# Redesigning a minibinder for a rubrerythrin domain

The target was a bacterial rubrerythrin diiron-binding domain-containing protein.

Target sequence: MDIAHFSGREILQIAIQIEKNGIEFYTAAGKAAKSDKVKDLFSFLVDEEKKHIGTFEGMMKALTDERLSGKYDPYLEEEAMYIKALSDSRVFTKPGGGKRLSSSAQAAEDVLRVAMDMEKDSILFYYEMLKATKEQDKHAVEDVISEEKKHFVKLQTLYKEFTSQEQGIE

Starting binder: DPKELIEKLIQIIDAIPLLMERAKKRFDRLMKLLDKNGDDDESKALKKIAKKHYKKQQKLYERFKKLVKRKLKKAKKES

Computed backbone of the complex, before any changes:
């Protein structure tokens, strides 16, 4: 019965709420930061989350207006990039990696580690929900997963750049 | 068909406590790391912000758990 399955609208509403919570977090963290570099980092993260909300809102409107998807399947390349990012992030989750950073830079690094871990959990969450999503709406959940995988790769790139800049000062 | 959906919904319900525990461990780790950075205003503000975000995340998981349980009840009623 369709009422027992997840609809694409339900999934997108959850995804939008998660992004809004992230915006609140990054906005407040940026206001609290003393370093312009750290402020810029959090401002970039806010802008990225806003882009994701816009994408998800567009997907939701498409579901409301019509149930059509022209689709191509870029998931193979995306999956390879995601798998590599997962492998690399195992190094980032261990305490004591790299040289000591300033107090402000270390706090920002710690927040970035948490953000990457949250993205991994969100992707796992959406994969579980996909299995119980209405067939006609599965493509929307797959697109959410694709966007979250892209975001994880961007976070990891940003993390590497941020830590490289701070360590290279020495 | 309906039996398969029931199994998937049960799997999702069983996964939620695991995600909530991962979020708690992540939050506890962040708090410990911020404590090591000292007691400056930035670290104190980040701890407060992280606590607020963690509470919202837990609430979101609780609301989602209720939604999945309602869907499971409907699926069982139809099977």
């Amino acid at each position: 019965m369709d009422i027992a399955h997840f609809s694409g609208r339900e999934i997108l509403q959850i995804a939008i709420q998660i992004e809004k919570n992230g915006i609140e977090f990054y906005t407040a963290a940026g206001k609290a930061a003393k370093s312009d570099k750290v402020k810029d980092l959090f401002s970039f993260l806010v802008d990225e989350e806003k882009k994701h909300i816009g994408t998800f809102e567009g997907m939701m409107k498409a579901l409301t207006d019509e149930r059509l998807s022209g689709k191509y399947d870029p998931y193979l390349e995306e999956e390879a990039m995601y798998i590599k990012a997962l492998s690399d992030s195992r190094v980032f989750t261990k305490p004591g990696g790299g040289k000591r950073l300033s107090s402000s830079a270390q706090a920002a690094e710690d927040v970035l580690r948490v953000a990457m871990d949250m993205e991994k959990d969100s992707i796992l969450f959406y994969y579980e929900m996909l299995k119980a999503t209405k067939e006609q709406d599965k493509h929307a959940v797959e697109d959410v997963i694709s966007e979250e995988k892209k975001h994880f790769v961007k976070l990891q790139t940003l993390y590497k750049e941020f830590t490289s800049q701070e360590q290279g000062i020495e | 068909d309906p039996k398969e959906l029931i199994e998937k919904l049960i799997q999702i319900i069983d996964a939620i406590p695991l995600l909530m525990e991962r979020a708690k461990k992540r939050f506890d780790r962040l708090m410990k790391l911020l404590d090591k950075n000292g007691d400056d205003d930035e670290s104190k503000a980040l701890k407060k912000i992280a606590k607020k975000h963690y509470k919202k995340q837990q609430k979101l998981y609780e609301r989602f758990k209720k939604l999945v349980k309602r869907k499971l009840k409907k699926a069982k009623k139809e099977s």

All the structures and binding outcomes here are computer predictions, and none was measured in the lab.

## Step 1: A45V

The A45V variant was predicted to bind worse than the starting design, our first template. On the binder's second helix, A45 only grazed the target's A32, whereas valine packed against it. That added contact doesn't explain the decline. One possibility is that valine, which branches close to the backbone, suited the helix less well than alanine. The mutation was dropped.

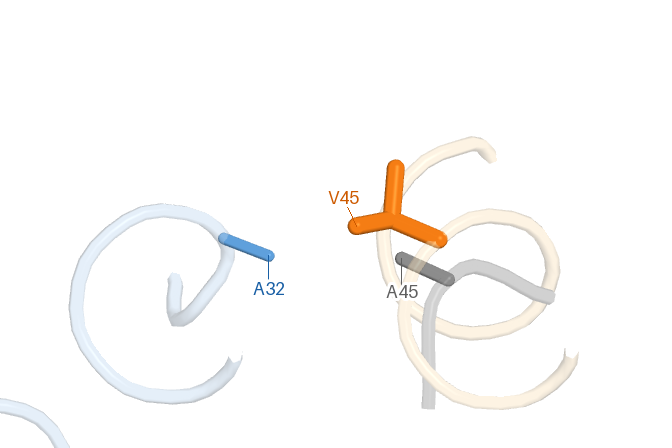
A45V beside the target's A32, with the old side chain in gray, the new one in orange and target residues in blue. Here and below, any dashes link polar atoms that lie close in one sampled model; the text goes by what most predictions agree on, which may be fewer bonds.

## Step 2: L46F

For L46F, the computed verdict was improved binding. Leucine at this second-helix position had rested against the target's A29. Phenylalanine kept that contact and also reached the target's A33, F42 and A107. Alanines leave room on a helix surface, and the larger ring probably filled that nonpolar space better.

Nearby, the binder's E42 gained packing and a backbone hydrogen bond with the target's K34, while the binder's D40 lost its hydrogen bond to the target's S103. L46F became part of the template.

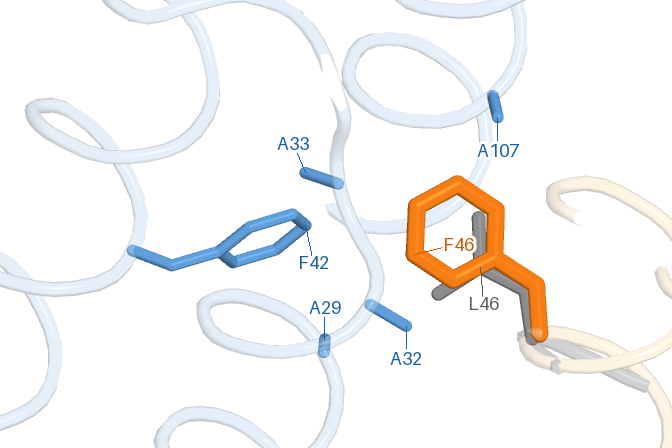
L46F with the target's A29, A32, A33, F42 and A107.

## Step 3: L33A, K36G and E42R

Given L33A, K36G and E42R, the model expected weaker binding than the template's. On the first helix, alanine 33 still touched the target's D110, and position 36 had no lasting contact as either lysine or glycine.

On the second helix, E42 had hydrogen-bonded to the target's S104 and the backbone of K34. Arginine traded those for a bond to the backbone of the target's A33 and put a positive charge near the target's K39. The binder also shifted, its L34 leaving the target's A107. Charge repulsion may have contributed, as may glycine's tendency to loosen a helix. None of the three was kept.

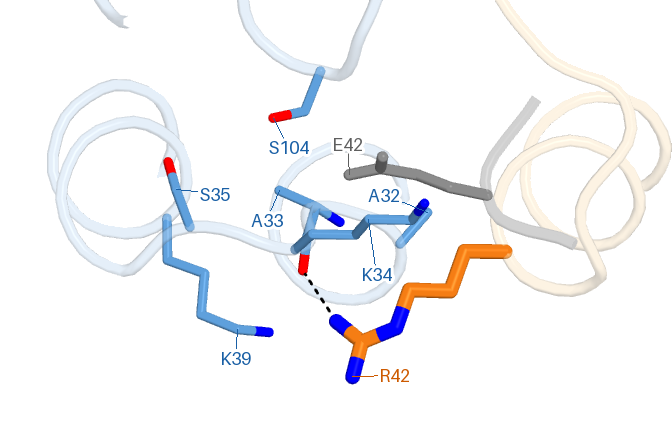
E42R with the target's A32, A33, K34, S35, K39 and S104.

## Step 4: K56I and A75F

The variant with K56I and A75F was predicted to bind far worse, and it could not be placed reliably on the target. In the template's second helix, K56 formed a salt bridge with the target's E24, which isoleucine cannot do. A75 only brushed the target's A4, so phenylalanine added bulk at the edge of the interface. Either change could have been responsible, and both were discarded.

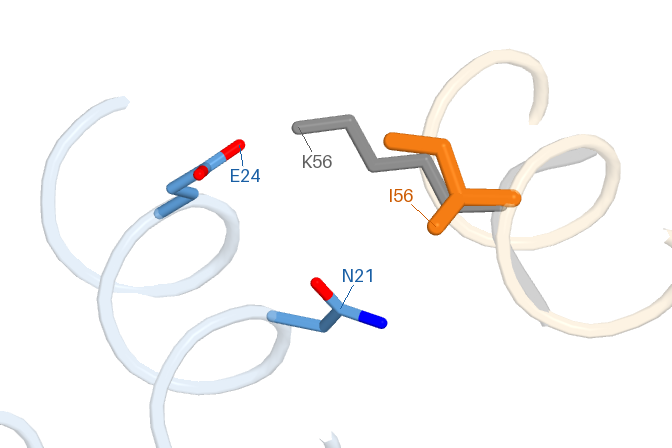
K56I laid onto the template's pose, with the target's N21 and E24.

## Step 5: L33I

With L33I alone, the prediction was a large drop in binding. Isoleucine packed against the target's D110 just as leucine had, but other contacts disappeared. The binder's N37 lost its backbone hydrogen bond to the target's S103 and its packing with Q106, and the binder's F46 lost the target's F42. Isoleucine's branch near the backbone may have disturbed how this end of the first helix sat. The template kept its leucine.

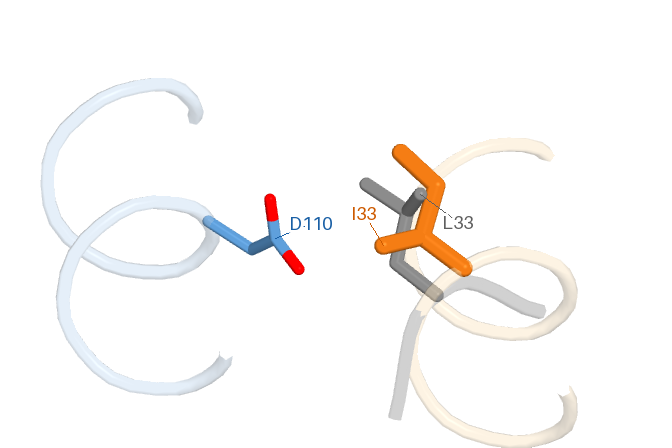
L33I beside the target's D110.

## Step 6: A50V, L67I and V68L

Given A50V, L67I and V68L, all on the second helix, binding was expected to weaken. Valine 50 packed on the target's F25, which alanine had scarcely reached, and positions 67 and 68 both stayed against the target's F6. The binder's D40 regained its hydrogen bond to the target's S103, while its R26 lost contact with the target's V114. These modest changes don't clearly account for the result, and the template stayed as it was.

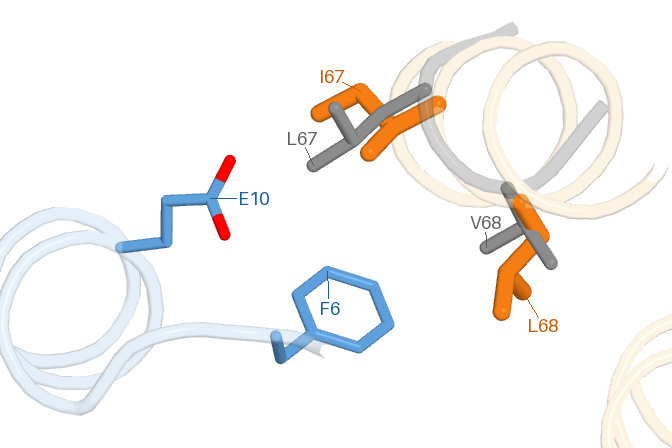
L67I and V68L with the target's F6 and E10.

## Step 7: D40E and E42Y

The D40E and E42Y variant was predicted to bind much worse. D40, in the loop between the binder's helices, had lightly touched the target's S103, and glutamate found no stable partner. Tyrosine 42 packed on the target's A32, A33 and A107 but gave up the hydrogen bonds to K34 and S104.

The binder's D39 gained a salt bridge with the target's K34, while L30 and L34 on its first helix lost contacts. As in step 3, replacing E42 went with a poorer result, which suggests its hydrogen bonds mattered, though it was never changed alone. Neither mutation was retained.

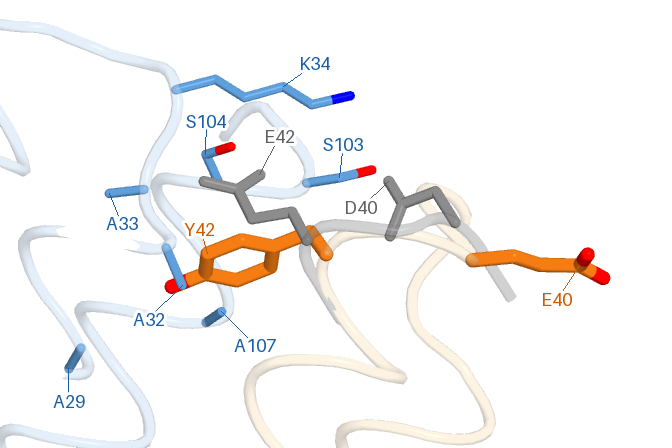
E42Y and D40E with the target's A29, A32, A33, K34, S103, S104 and A107.

## Step 8: L34F, F64W and V68E

For L34F, F64W and V68E, the computed result was far weaker binding, with no trustworthy pose. In the template, L34 on the first helix touched the target's A107. On the second, F64 nestled among the target's F6, I14, F125 and M129, and V68 lay against F6. Larger rings may not have fitted, and glutamate would have brought a charge to an oily surface. All three were rejected.

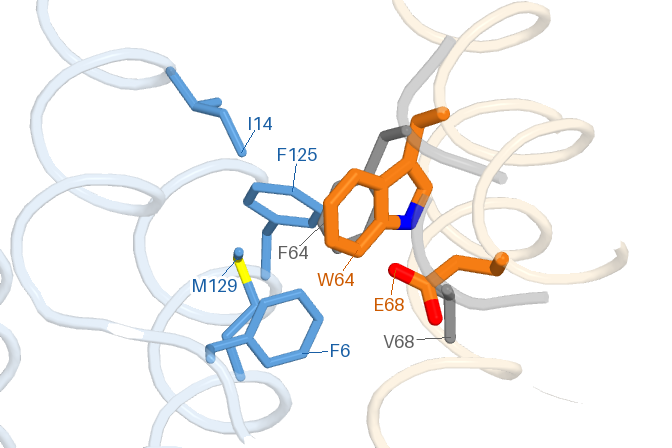
F64W and V68E laid onto the template's pose, with the target's F6, I14, F125 and M129.

## Step 9: R22Y

Given R22Y, the model expected much poorer binding and settled on no clear arrangement of the two proteins. R22, on the first helix, had formed a salt bridge with the target's D121. Tyrosine has no positive charge to offer that aspartate. Since this was the only mutation, it is good evidence that the predicted interface relied on the arginine, which stayed.

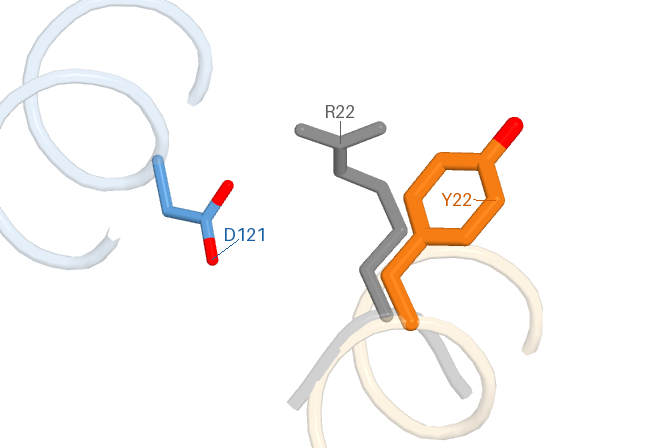
R22Y beside the target's D121.

## Step 10: F46W, L67M and K71E

The variant combining F46W, L67M and K71E was predicted to bind far worse, and its position on the target was uncertain. The binder's K71 had hydrogen-bonded to the backbone of the target's I3 and H5 and formed a salt bridge with E10. Glutamate would forfeit those bonds and could repel E10.

Tryptophan may also have been too large for the space F46 filled, while methionine was a mild replacement for L67 beside the target's F6. Their effects could not be separated, and the template was unchanged.

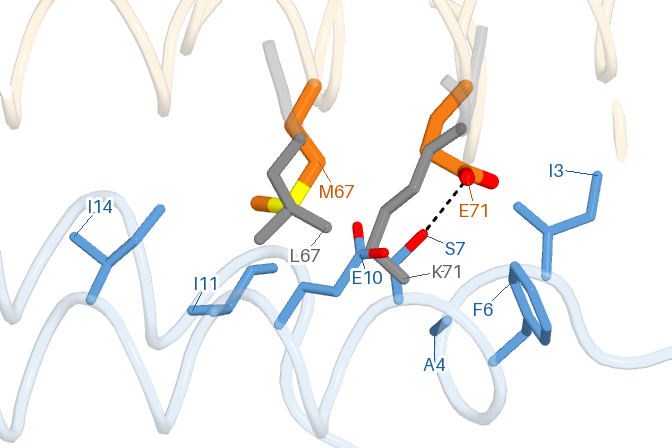
K71E and L67M with the target's I3, A4, F6, S7, E10, I11 and I14.

## Step 11: P2V, I49F and A50V

With P2V, I49F and A50V, predicted binding fell sharply and no dependable pose emerged. P2, at the start of the first helix, had no regular target contact. The binder's I49 had packed on the target's F25 and A28, with A50 just brushing F25. Enlarging both neighbors may have crowded that surface. The set was dropped.

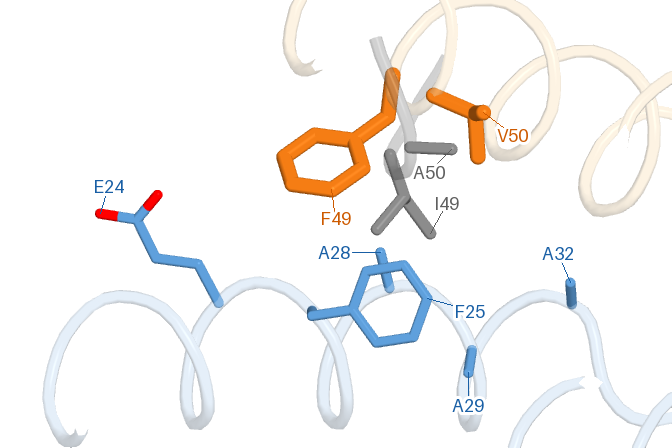
I49F and A50V with the target's E24, F25, A28, A29 and A32.

## Step 12: R26I, L60D and K74L

Given R26I, L60D and K74L, the expectation was far weaker binding, without a convincing placement. R26 on the first helix had done two jobs, lying along the target's V114, D117 and M118 while forming a salt bridge with D121. Isoleucine has neither the reach nor the charge for that.

On the second helix, L60D put a charge where leucine had met the target's nonpolar I18, and K74L changed a contact with I3. The first two mutations look the likelier causes, but none was tested alone or kept.

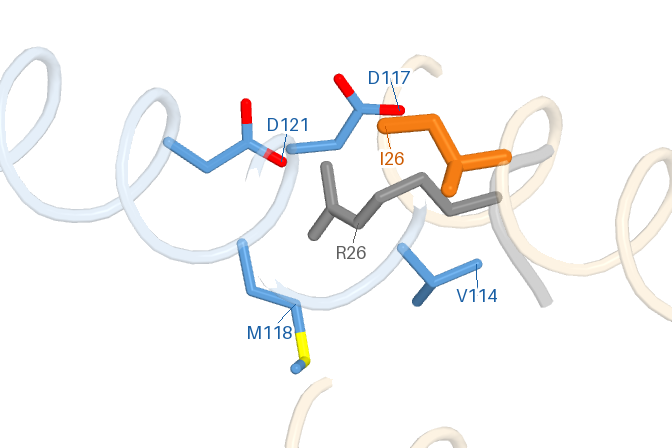
R26I with the target's V114, D117, M118 and D121.

## Step 13: I12R, R22K and K74F

The I12R, R22K and K74F variant was predicted to bind much worse, again with no reliable pose. I12 on the first helix had packed against the target's E128, and K74 against its I3. Arginine 12 might seem a natural partner for E128, and lysine 22 preserved the charge facing the target's D121. Matching charges was not enough in this combination, perhaps because shape and reach also mattered. The template stood.

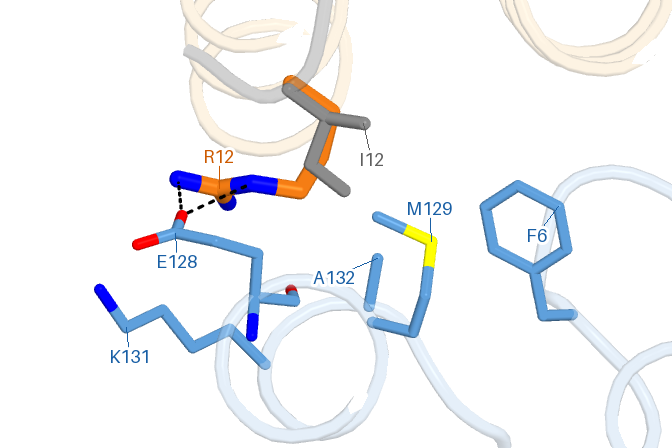
I12R with the target's F6, E128, M129, K131 and A132.

## Step 14: H53F, L67M and E78M

For H53F, L67M and E78M, all on the second helix, the computed verdict was stronger binding. Their partners on the target did not change: N21, F25 and M118 for position 53, F6 for position 67, and M1 for position 78.

The gain may have come from better-matched chemistry, since phenylalanine is less polar than histidine and should suit F25 and M118, though the methionines could also have helped. L67M had been in the step 10 variant too, so it probably wasn't the main trouble there. All three joined the template.

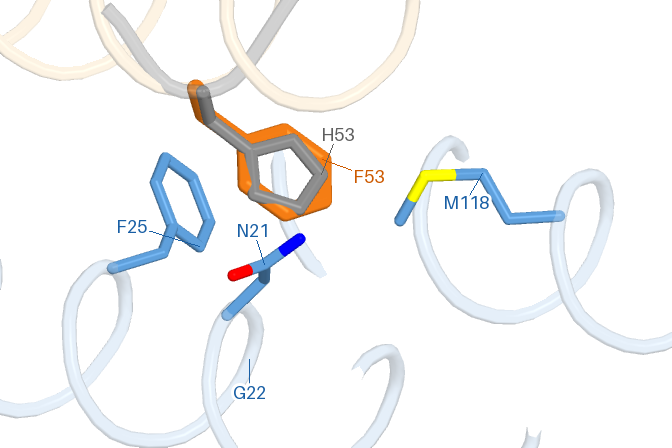
H53F with the target's N21, G22, F25 and M118.

## Step 15: L5T and V68D

Given L5T and V68D, the model expected binding well below that of the updated template. L5 on the first helix had packed on the target's A4, H5 and A132, but the smaller threonine only skimmed A4. Aspartate 68 lost valine's contact with the target's F6, and the binder's P2 and M78 both lost the target's M1. Each mutation replaced a nonpolar side chain at this end of the interface, plausibly loosening it. Neither was carried forward.

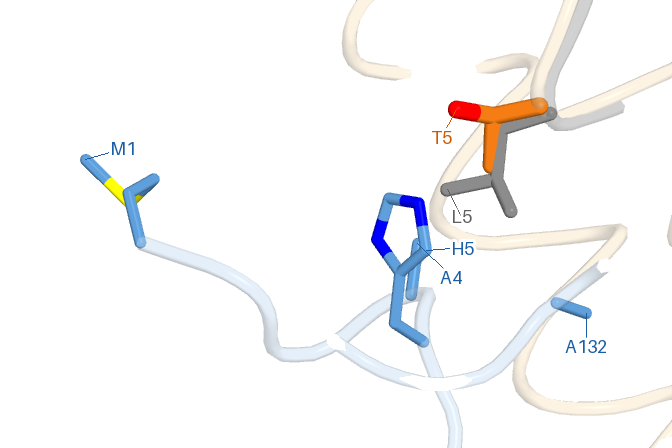
L5T with the target's M1, A4, H5 and A132.

## Step 16: A15L and L33S

The variant with A15L and L33S, both on the first helix, was predicted to bind far better. A15 had made no lasting contact, whereas leucine reached the target's F125 and E128. Serine 33 hydrogen-bonded to the target's D110, giving that carboxylate a polar partner that leucine, alanine and isoleucine could not provide.

The binder's I12 also gained contact with the target's M129, its I16 with F125, and its R22 formed a salt bridge with D117, although its N37 lost Q106. Both mutations made chemical sense, so neither can claim the gain alone. Both were kept.

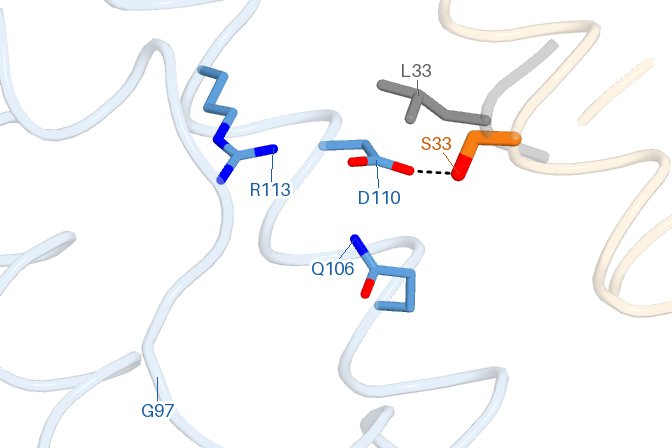
L33S with the target's G97, Q106, D110 and R113.

## What this target wants from a binder

The best design came from step 16 and carried A15L, L33S, L46F, H53F, L67M and E78M. It had a confidently modelled interface and was predicted to bind far better than the starting design.

Final binder: DPKELIEKLIQIIDLIPLLMERAKKRFDRLMKSLDKNGDDDESKAFKKIAKKFYKKQQKLYERFKKMVKRKLKKAKKMS

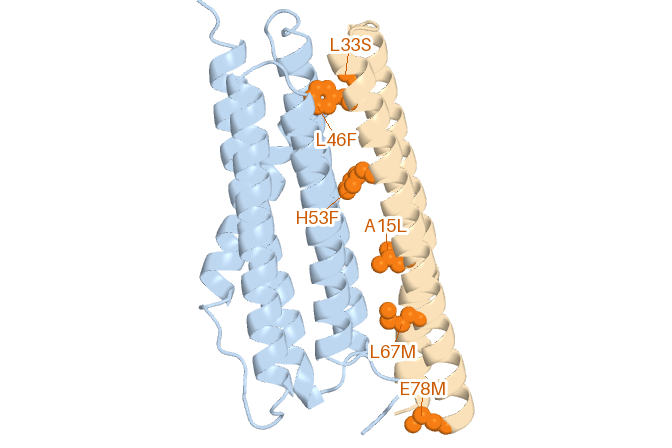
The final complex, with the target in pale blue, the binder in pale orange and side chains that differ from the start as orange spheres.

The predictions favor well-fitted nonpolar side chains along both binder helices. On the first, L5 met the target's A4, H5 and A132, I12 met M129, and L15, I16 and L19 gathered around F125. On the second, F46 filled the space by the target's A29, F42 and A107, while I49 and F53 covered F25. The binder's L60, F64, M67 and V68 lined the target's patch of F6, I14 and I18.

They also favor specific polar partners: binder arginines at 22 and 26 for the target's D117 and D121, and lysines at 56 and 71 for its E24 and E10. The binder's S33 supplied a hydrogen bond to the target's D110, and its E42 bonded to S104 and the backbone of K34.

The clearest changes to avoid are R22Y, L33I and, less severely, A45V, each of which lowered predicted binding alone. The combined mutations give more tentative warnings against acidic residues at binder positions 60, 68 and 71, tryptophan at 46 or 64, extra bulk at 49 and 50, and replacing E42.